# Nanobody mutations against a Sphingomonas DUF6968 domain-containing protein

Target sequence: MADEVLENPIAMRDLYLDNECKATIAIGAPFPVDEANEEFWCHYQIVGFGKGRIKKGIGIDALQALCIALYNASNDLYFSDEYREGKLKWEGGITIADLGLPVSDGMLENVREIRSQIEASRHRGSNS

Starting nanobody, numbered sequentially like the target: QVQLVESGGGLVQAGGSLRLSCAASGFKYDNLAFWWYRQAPGKEREWVAAIYIVYGITWYADSVKGRFTISRDNAKNTVYLQMNSLKPEDTAVYYCNVVEQSYYDDYESYWGQGTQVTVSA

Folding the sequences together gives this model.
Amino acid sequence: MADEVLENPIAMRDLYLDNECKATIAIGAPFPVDEANEEFWCHYQIVGFGKGRIKKGIGIDALQALCIALYNASNDLYFSDEYREGKLKWEGGITIADLGLPVSDGMLENVREIRSQIEASRHRGSNS
Amino acid sequence: QVQLVESGGGLVQAGGSLRLSCAASGFKYDNLAFWWYRQAPGKEREWVAAIYIVYGITWYADSVKGRFTISRDNAKNTVYLQMNSLKPEDTAVYYCNVVEQSYYDDYESYWGQGTQVTVSA
């Protein structure tokens, strides 16, 4: 069977793995899943990364579900082995290792540490 | 293997407090979200509170805001639901749901057995 693809995304972004375009982030429109409108889902998919399955953020309104979906996509990528090895790039990034995804306050210190390790690894590699 | 142990339910008078615990272990990944749901007799299961461990974000349903607090133990994968100012309407079986998200694959979801909370008038 063909892999399922998220239809009608509201936003998309290409990322490069090993200097080739290998992953595409797609974000769907958030929607309510219950009649009381107290639980919302927002689908996202990173095609070309892992198995590329459709995943979701869950929130109590549409905006929260969207934010959680973006945080989930951010977490999937920033804490991946590919990112830690410096292999994951966004062409729009101003600084090295910037993927242009939101980083929550709770993630921020860890992401900064990983970025610092990537920078240190590149300087060490050039001194070999 | 994943293990999920709930505790802390019981009988309490209106206005009282209870603290529920959800202790979880055996996960492969750190991106864990803990959800508390409740289900009263004859009603659909409803979401109560959630914490995304990695993001440091907590949420509450409108019906419990200001009365319930979700928190975690820094040393363990244990999450608490502190329930204050309890009302008879809070009577339900409370369930812990833990979502473990792999960076590469779909998520896995685990449910506790539920713990009864009964609030007497």

All structures and binding effects described here are computed, and none has been measured.

## CDR2 and the target helix around Tyr71

The first design mutates binder Tyr55 to Trp. The tyrosine packs against target Tyr71, Asn72, Asn75 and Met107, and hydrogen-bonds to the Asn72 side chain and the backbone of Tyr71 and Asn72. Compared with the starting nanobody, the mutant is predicted to bind far worse, and it is dropped. No reliable pose emerges. Tryptophan is bulkier and has no hydroxyl, so it probably cannot reproduce the tyrosine's fit and polar bonds.

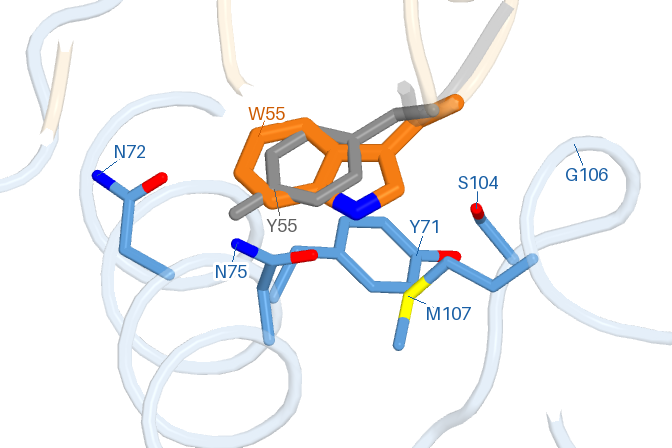
Tyr55 to Trp near target Tyr71, Asn72, Asn75 and Met107, with the old side chain gray, the new one orange and target residues blue. These views use one predicted model apiece and draw its polar contacts as dashes; the text goes by what most predictions agree on, which may be fewer bonds.

The next design combines binder Tyr52 to Asn, Ile57 to Val and Tyr103 to Phe. Tyr52 rests on target Ile68, Ile57 on target Tyr71, and Tyr103, in CDR3, on target Asp76 and Phe79. The prediction flags a large loss of affinity, and the starting nanobody remains the incumbent. The complex cannot be modelled with confidence. Both CDR2 mutations remove nonpolar surface facing the helix, a plausible cause, but none of the three is tested alone.

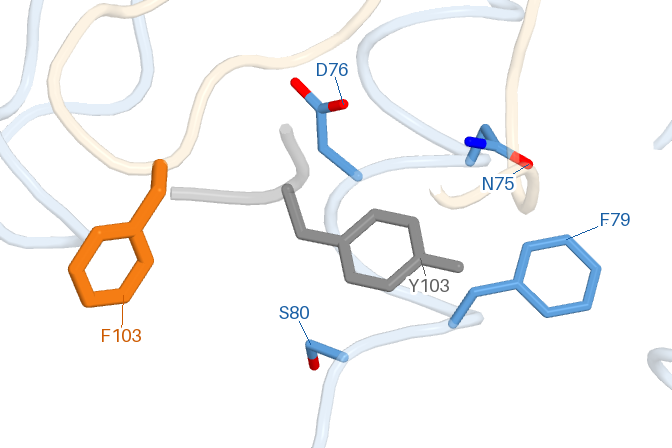
Tyr103 to Phe, overlaid on the earlier pose, near target Asn75, Asp76, Phe79 and Ser80.

## CDR3 and the basic stretch around target Lys51

Binder Tyr103 to Arg, Tyr104 to Asp and Asp105 to Glu are made together. Tyr103 lies against target Asp76 and Phe79. Tyr104 packs on target Phe49, Gly50, Ser80 and Glu82 and hydrogen-bonds to Lys51, Asp81 and Glu82. Asp105 touches target Lys51 and bonds through its backbone to Lys55. The variant shows a gain in computed affinity and becomes the incumbent.

Arg103 packs on target Asp76 and makes a backbone hydrogen bond to Lys55. Asp104 contacts target Lys51 and bonds to its backbone, while Glu105 forms salt bridges with target Lys51 and Arg53. Binder Asp106 also shifts from target Arg53 to Lys55 and a salt bridge with Lys56. Better charge matching across the loop likely outweighs the lost aromatic packing.

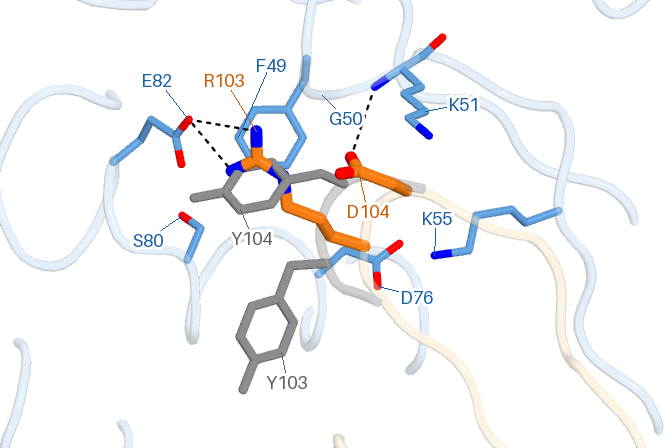
Tyr104 to Asp and Tyr103 to Arg among target Phe49, Lys51, Lys55, Asp76 and Glu82.

The following design pairs binder Arg103 to Asn with Tyr107 to Leu. Arg103 contacts target Lys55 and Asp76, and Tyr107 packs on target Lys56 and Ile58. The modelled hold on the target is looser, so neither mutation is kept. Leu107 retains both packing partners. Asn103 keeps the backbone bond but no longer reaches target Asp76, and binder Gln101, Glu105 and Asp106 also lose contacts. A short, neutral residue at 103 may anchor the loop less well.

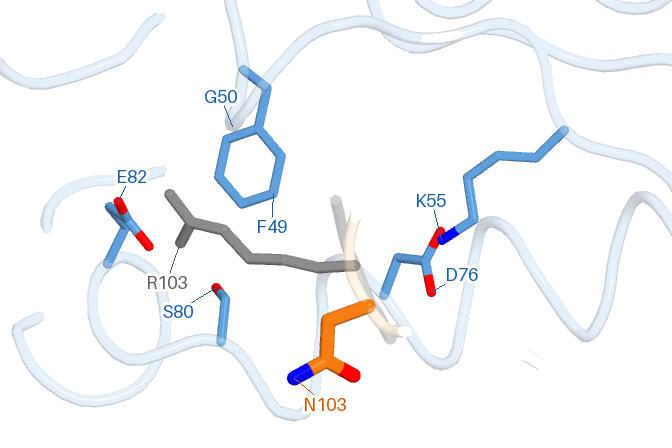
Arg103 to Asn near target Lys55, Asp76 and Glu82.

## CDR2 and its surroundings at target Asn75 and Gly106

Binder Val54 to Ile is combined with Gly56 to Arg. Val54 only grazes target Asn75, Ser104, Gly106 and Met107, and Gly56 has no consistent partner. The double mutant should bind more avidly than the incumbent, according to the prediction, and replaces it. Ile54 settles against target Asn75 and Arg56 against target Gly106. The larger side chains appear to fill space on either side of binder Tyr55, although their separate contributions are unknown.

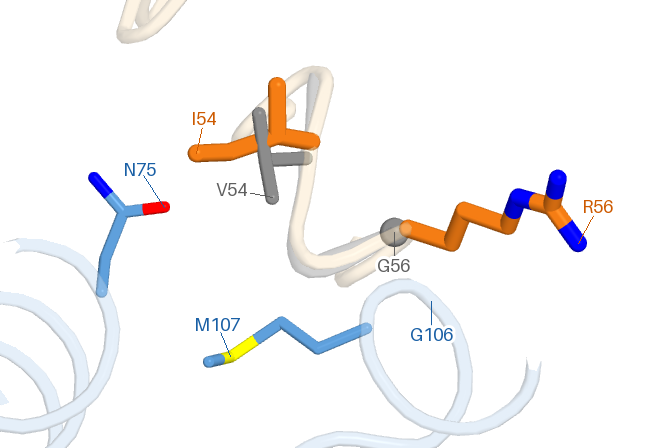
Val54 to Ile and Gly56 to Arg beside target Asn75, Gly106 and Met107.

Binder Tyr55 to Leu is then paired with Asp106 to Glu in CDR3. Tyr55 is hydrogen-bonded to target Tyr71 and Asn72 and now also touches Ser104, while Asp106 packs on target Lys55 and forms a salt bridge with Lys56. Against the incumbent, predicted binding is far worse, and the design is discarded. Leu55 still packs on target Tyr71, Ser104 and Met107 and makes backbone bonds to Ser104 and Gly106, but the bonds to the helix are gone. Glu106 loses the salt bridge and only brushes target Arg53 and Ile54. Either loss could account for the result.

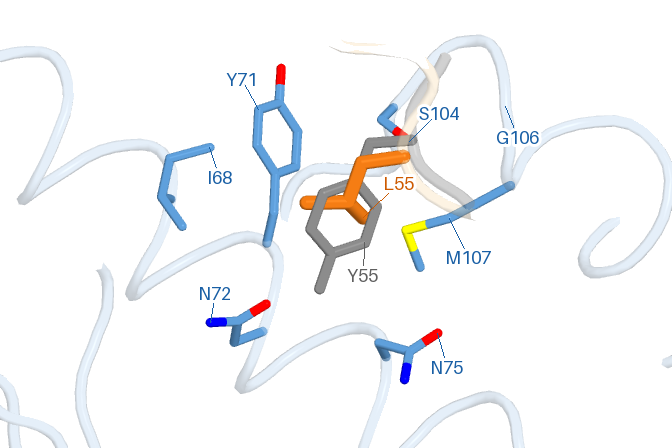
Tyr55 to Leu among target Tyr71, Asn72, Ser104, Gly106 and Met107.

Binder Tyr55 to Lys is tested alone, replacing the ring that lies between target Tyr71, Asn72, Asn75, Ser104 and Met107. The calculation flags a steep affinity loss, and the incumbent stands. The model finds no dependable binding mode. Lysine can donate hydrogen bonds, but a flexible, charged chain is probably a poor substitute for a rigid ring that both packs and positions a hydroxyl.

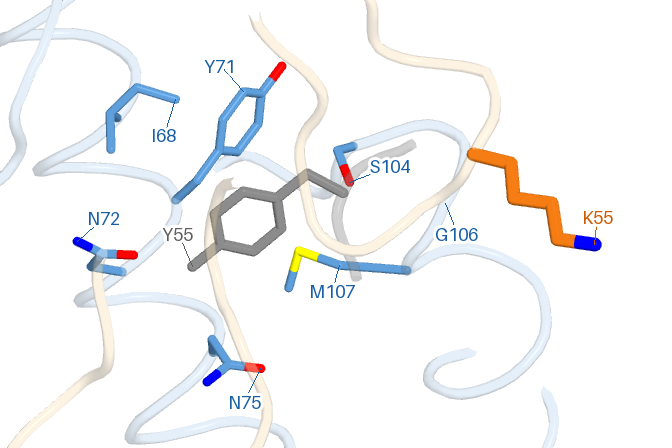
Tyr55 to Lys, overlaid on the earlier pose, near target Tyr71, Asn72, Asn75 and Met107.

## The target strand around Ile58 and the adjoining loop

Binder Tyr52 to Asp is made with Ser102 to Val. Tyr52 packs on target Ile68 and hydrogen-bonds to the backbone of Ile58, and Ser102 bonds through its own backbone to target Lys55. The variant suffers a large loss in computed affinity and is set aside. Its placement on the target is uncertain. Both designs that put a small polar residue at 52 fare badly, suggesting that the ring matters, but each carries other mutations.

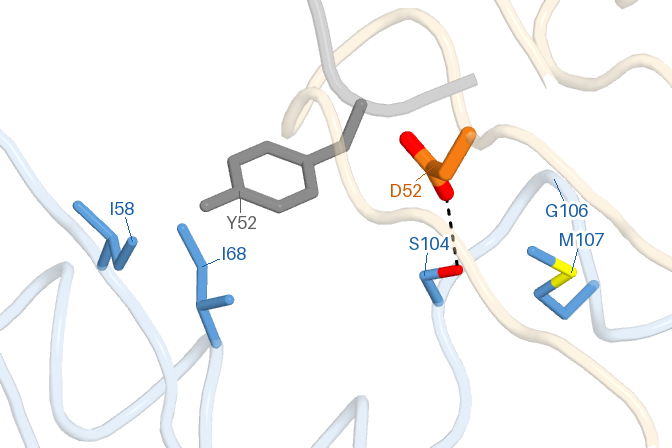
Tyr52 to Asp near target Ile58 and Ile68.

The next mutation is binder Val99 to Lys, at a CDR3 position with no persistent target contact. The predicted hold is tighter, and this design becomes the incumbent. Lys99 packs on target Ile58. Its long aliphatic stem probably reaches a surface that valine cannot, and no salt bridge appears to explain the gain.

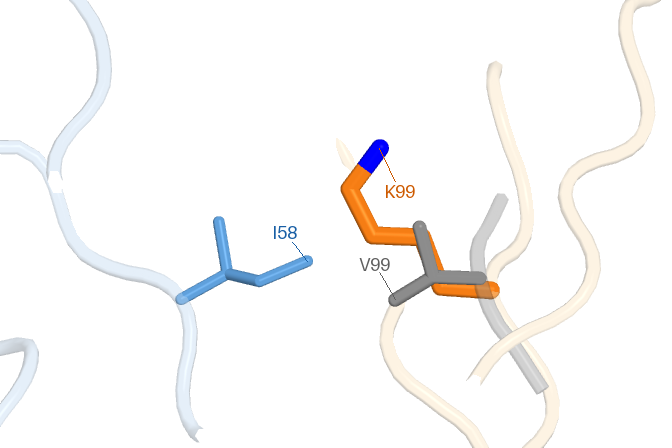
Val99 to Lys beside target Ile58.

Binder Tyr107 to Met replaces a residue that packs on target Lys56 and Ile58 and hydrogen-bonds to Asn72. The mutant is expected to bind about as well as the incumbent, which is retained. Met107 keeps only the contact with target Ile58, suggesting that the tyrosine's other interactions add little.

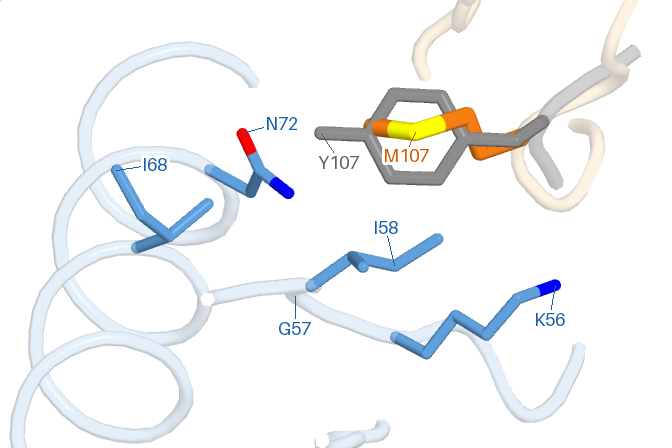
Tyr107 to Met near target Lys56, Ile58 and Asn72.

Binder Asp104 to Asn alters a residue that touches target Lys51 and bonds to its backbone. Relative to the incumbent, predicted binding is about equal, and Asp104 stays. Asn104 preserves both interactions, so shape and hydrogen bonding seem to matter more here than negative charge.

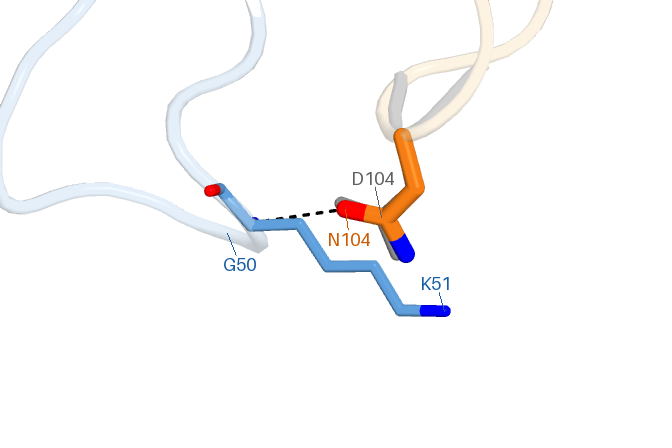
Asp104 to Asn beside target Gly50 and Lys51.

Another design combines binder Asn31 to Phe, Arg103 to Lys and Tyr107 to Pro. In the incumbent, Asn31 and Tyr107 each hydrogen-bond to target Asn72, and Tyr107 packs on target Lys56 and Ile58. Arg103 contacts target Phe49, Lys55 and Asp76 and forms a salt bridge with Glu82. The prediction flags a large drop in affinity, and all three mutations are rejected.

Phe31 finds no stable partner, Lys103 keeps only the backbone bond to target Lys55, and Pro107 touches only target Ile58. Binder Gln101, Asp104 and Glu105 also lose polar interactions, which a new salt bridge from binder Lys99 to target Glu39 does not offset. Proline may distort CDR3, but its effect cannot be separated from the others.

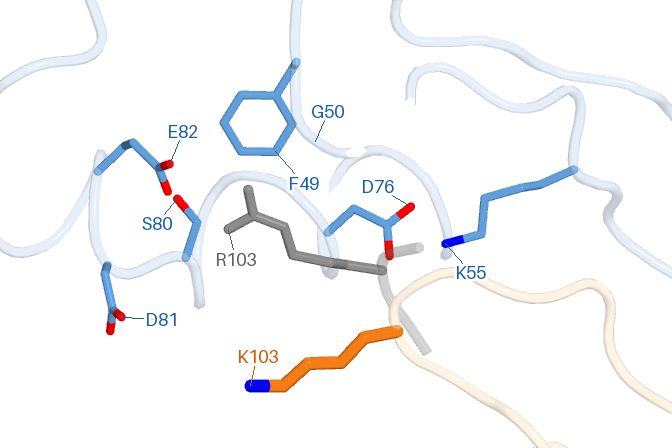
Arg103 to Lys near target Phe49, Lys55, Asp76 and Glu82.

Binder Tyr107 to Leu now appears alone, again replacing the side chain that contacts target Lys56, Ile58 and Asn72. The variant shows essentially no change in computed affinity and is not adopted. Leu107 keeps the packing and gives up the hydrogen bond. This points to Arg103 to Asn as the likelier cause of the earlier double mutant's loss, although the background has since changed.

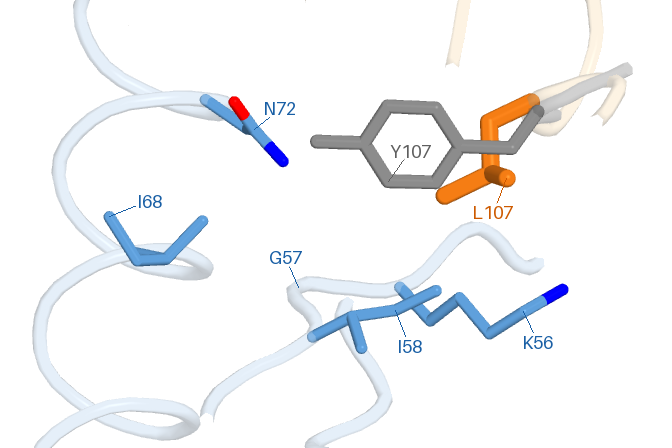
Tyr107 to Leu near target Lys56, Ile58 and Asn72.

## The CDR2 tip and CDR1

Binder Ile54 to Val, Tyr55 to Gly and Arg56 to Ser are introduced together. Ile54 packs on target Asn75 and Arg56 on target Gly106, while Tyr55 bridges target Tyr71, Asn72 and Asn75 to Ser104, Gly106 and Met107. The modelled hold is much looser, and the incumbent is unchanged.

Gly55 and Ser56 make no lasting contact, and the nanobody shifts. Val54 moves onto target Ile68, Tyr71 and Ser104, binder Tyr29 and Asp30 reach the target, and binder Trp35 leaves target Ile58, Gly59 and Ile60. Stripping down the CDR2 tip likely removes an anchor that sets the orientation.

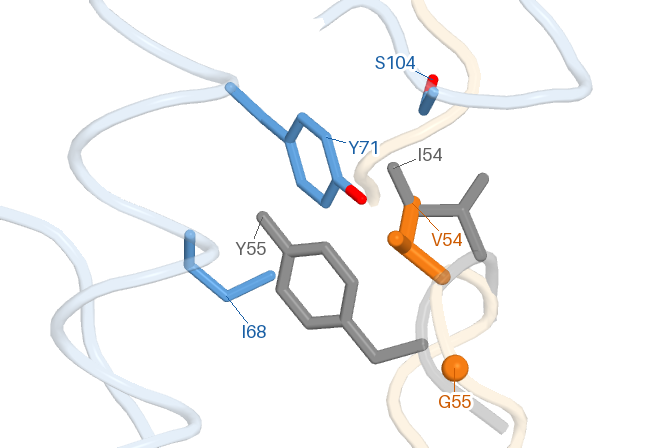
Tyr55 to Gly and Ile54 to Val near target Ile68, Tyr71 and Ser104, with the old binder overlaid on the new pose.

Binder Tyr29 to Phe and Leu32 to Pro alter CDR1 residues that have no regular contact with the target. The mutant is predicted to bind more avidly than the incumbent and takes its place. Neither new residue engages the target, so contacts do not explain the gain. Proline might stiffen the loop beside binder Asn31.

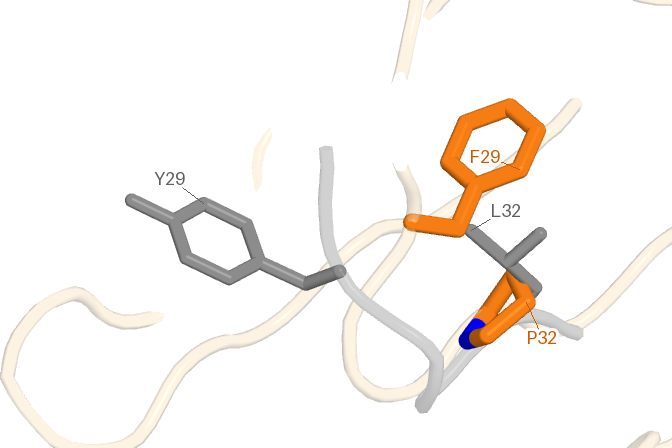
Tyr29 to Phe and Leu32 to Pro, with no target residue close enough to be drawn.

## The resulting interface

This last design is the best overall, with a confidently modelled interface and far better predicted binding than the start. It carries Tyr29 to Phe, Leu32 to Pro, Val54 to Ile, Gly56 to Arg, Val99 to Lys, Tyr103 to Arg, Tyr104 to Asp and Asp105 to Glu.

Final sequence: QVQLVESGGGLVQAGGSLRLSCAASGFKFDNPAFWWYRQAPGKEREWVAAIYIIYRITWYADSVKGRFTISRDNAKNTVYLQMNSLKPEDTAVYYCNVKEQSRDEDYESYWGQGTQVTVSA

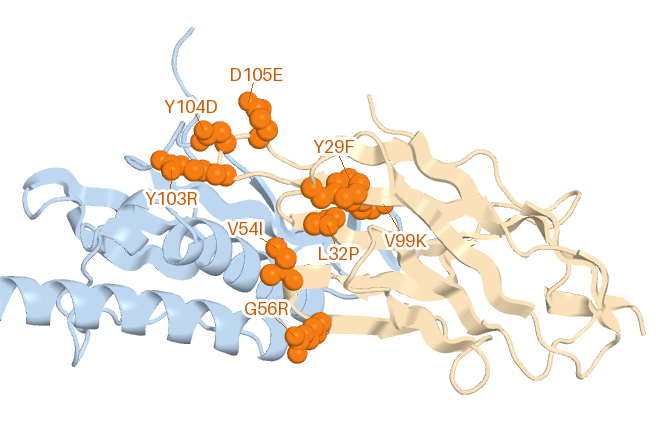
The whole final complex, with the target pale blue, the binder pale orange and side chains that differ from the start as orange spheres.

The predictions favor tyrosine at binder position 55, hydrogen-bonded to target Tyr71 and Asn72 and flanked by the larger Ile54 and Arg56. Nonpolar surface from binder Trp35, Trp47, Tyr52, Trp59 and the stem of Lys99 covers target Ile58, Ile60 and Ile68. In CDR3, they favor Arg103 reaching toward target Asp76 and Glu82, with acidic Glu105 and Asp106 facing target Lys51, Arg53 and Lys56. Binder position 104 accepts Asp or Asn, and 107 accepts Tyr, Leu or Met.

Replacing Tyr55 is the clearest thing to avoid. On weaker evidence from combined mutations, the predictions also disfavor small polar residues at 52, Asn or Lys at 103, Glu at 106 and Pro at 107.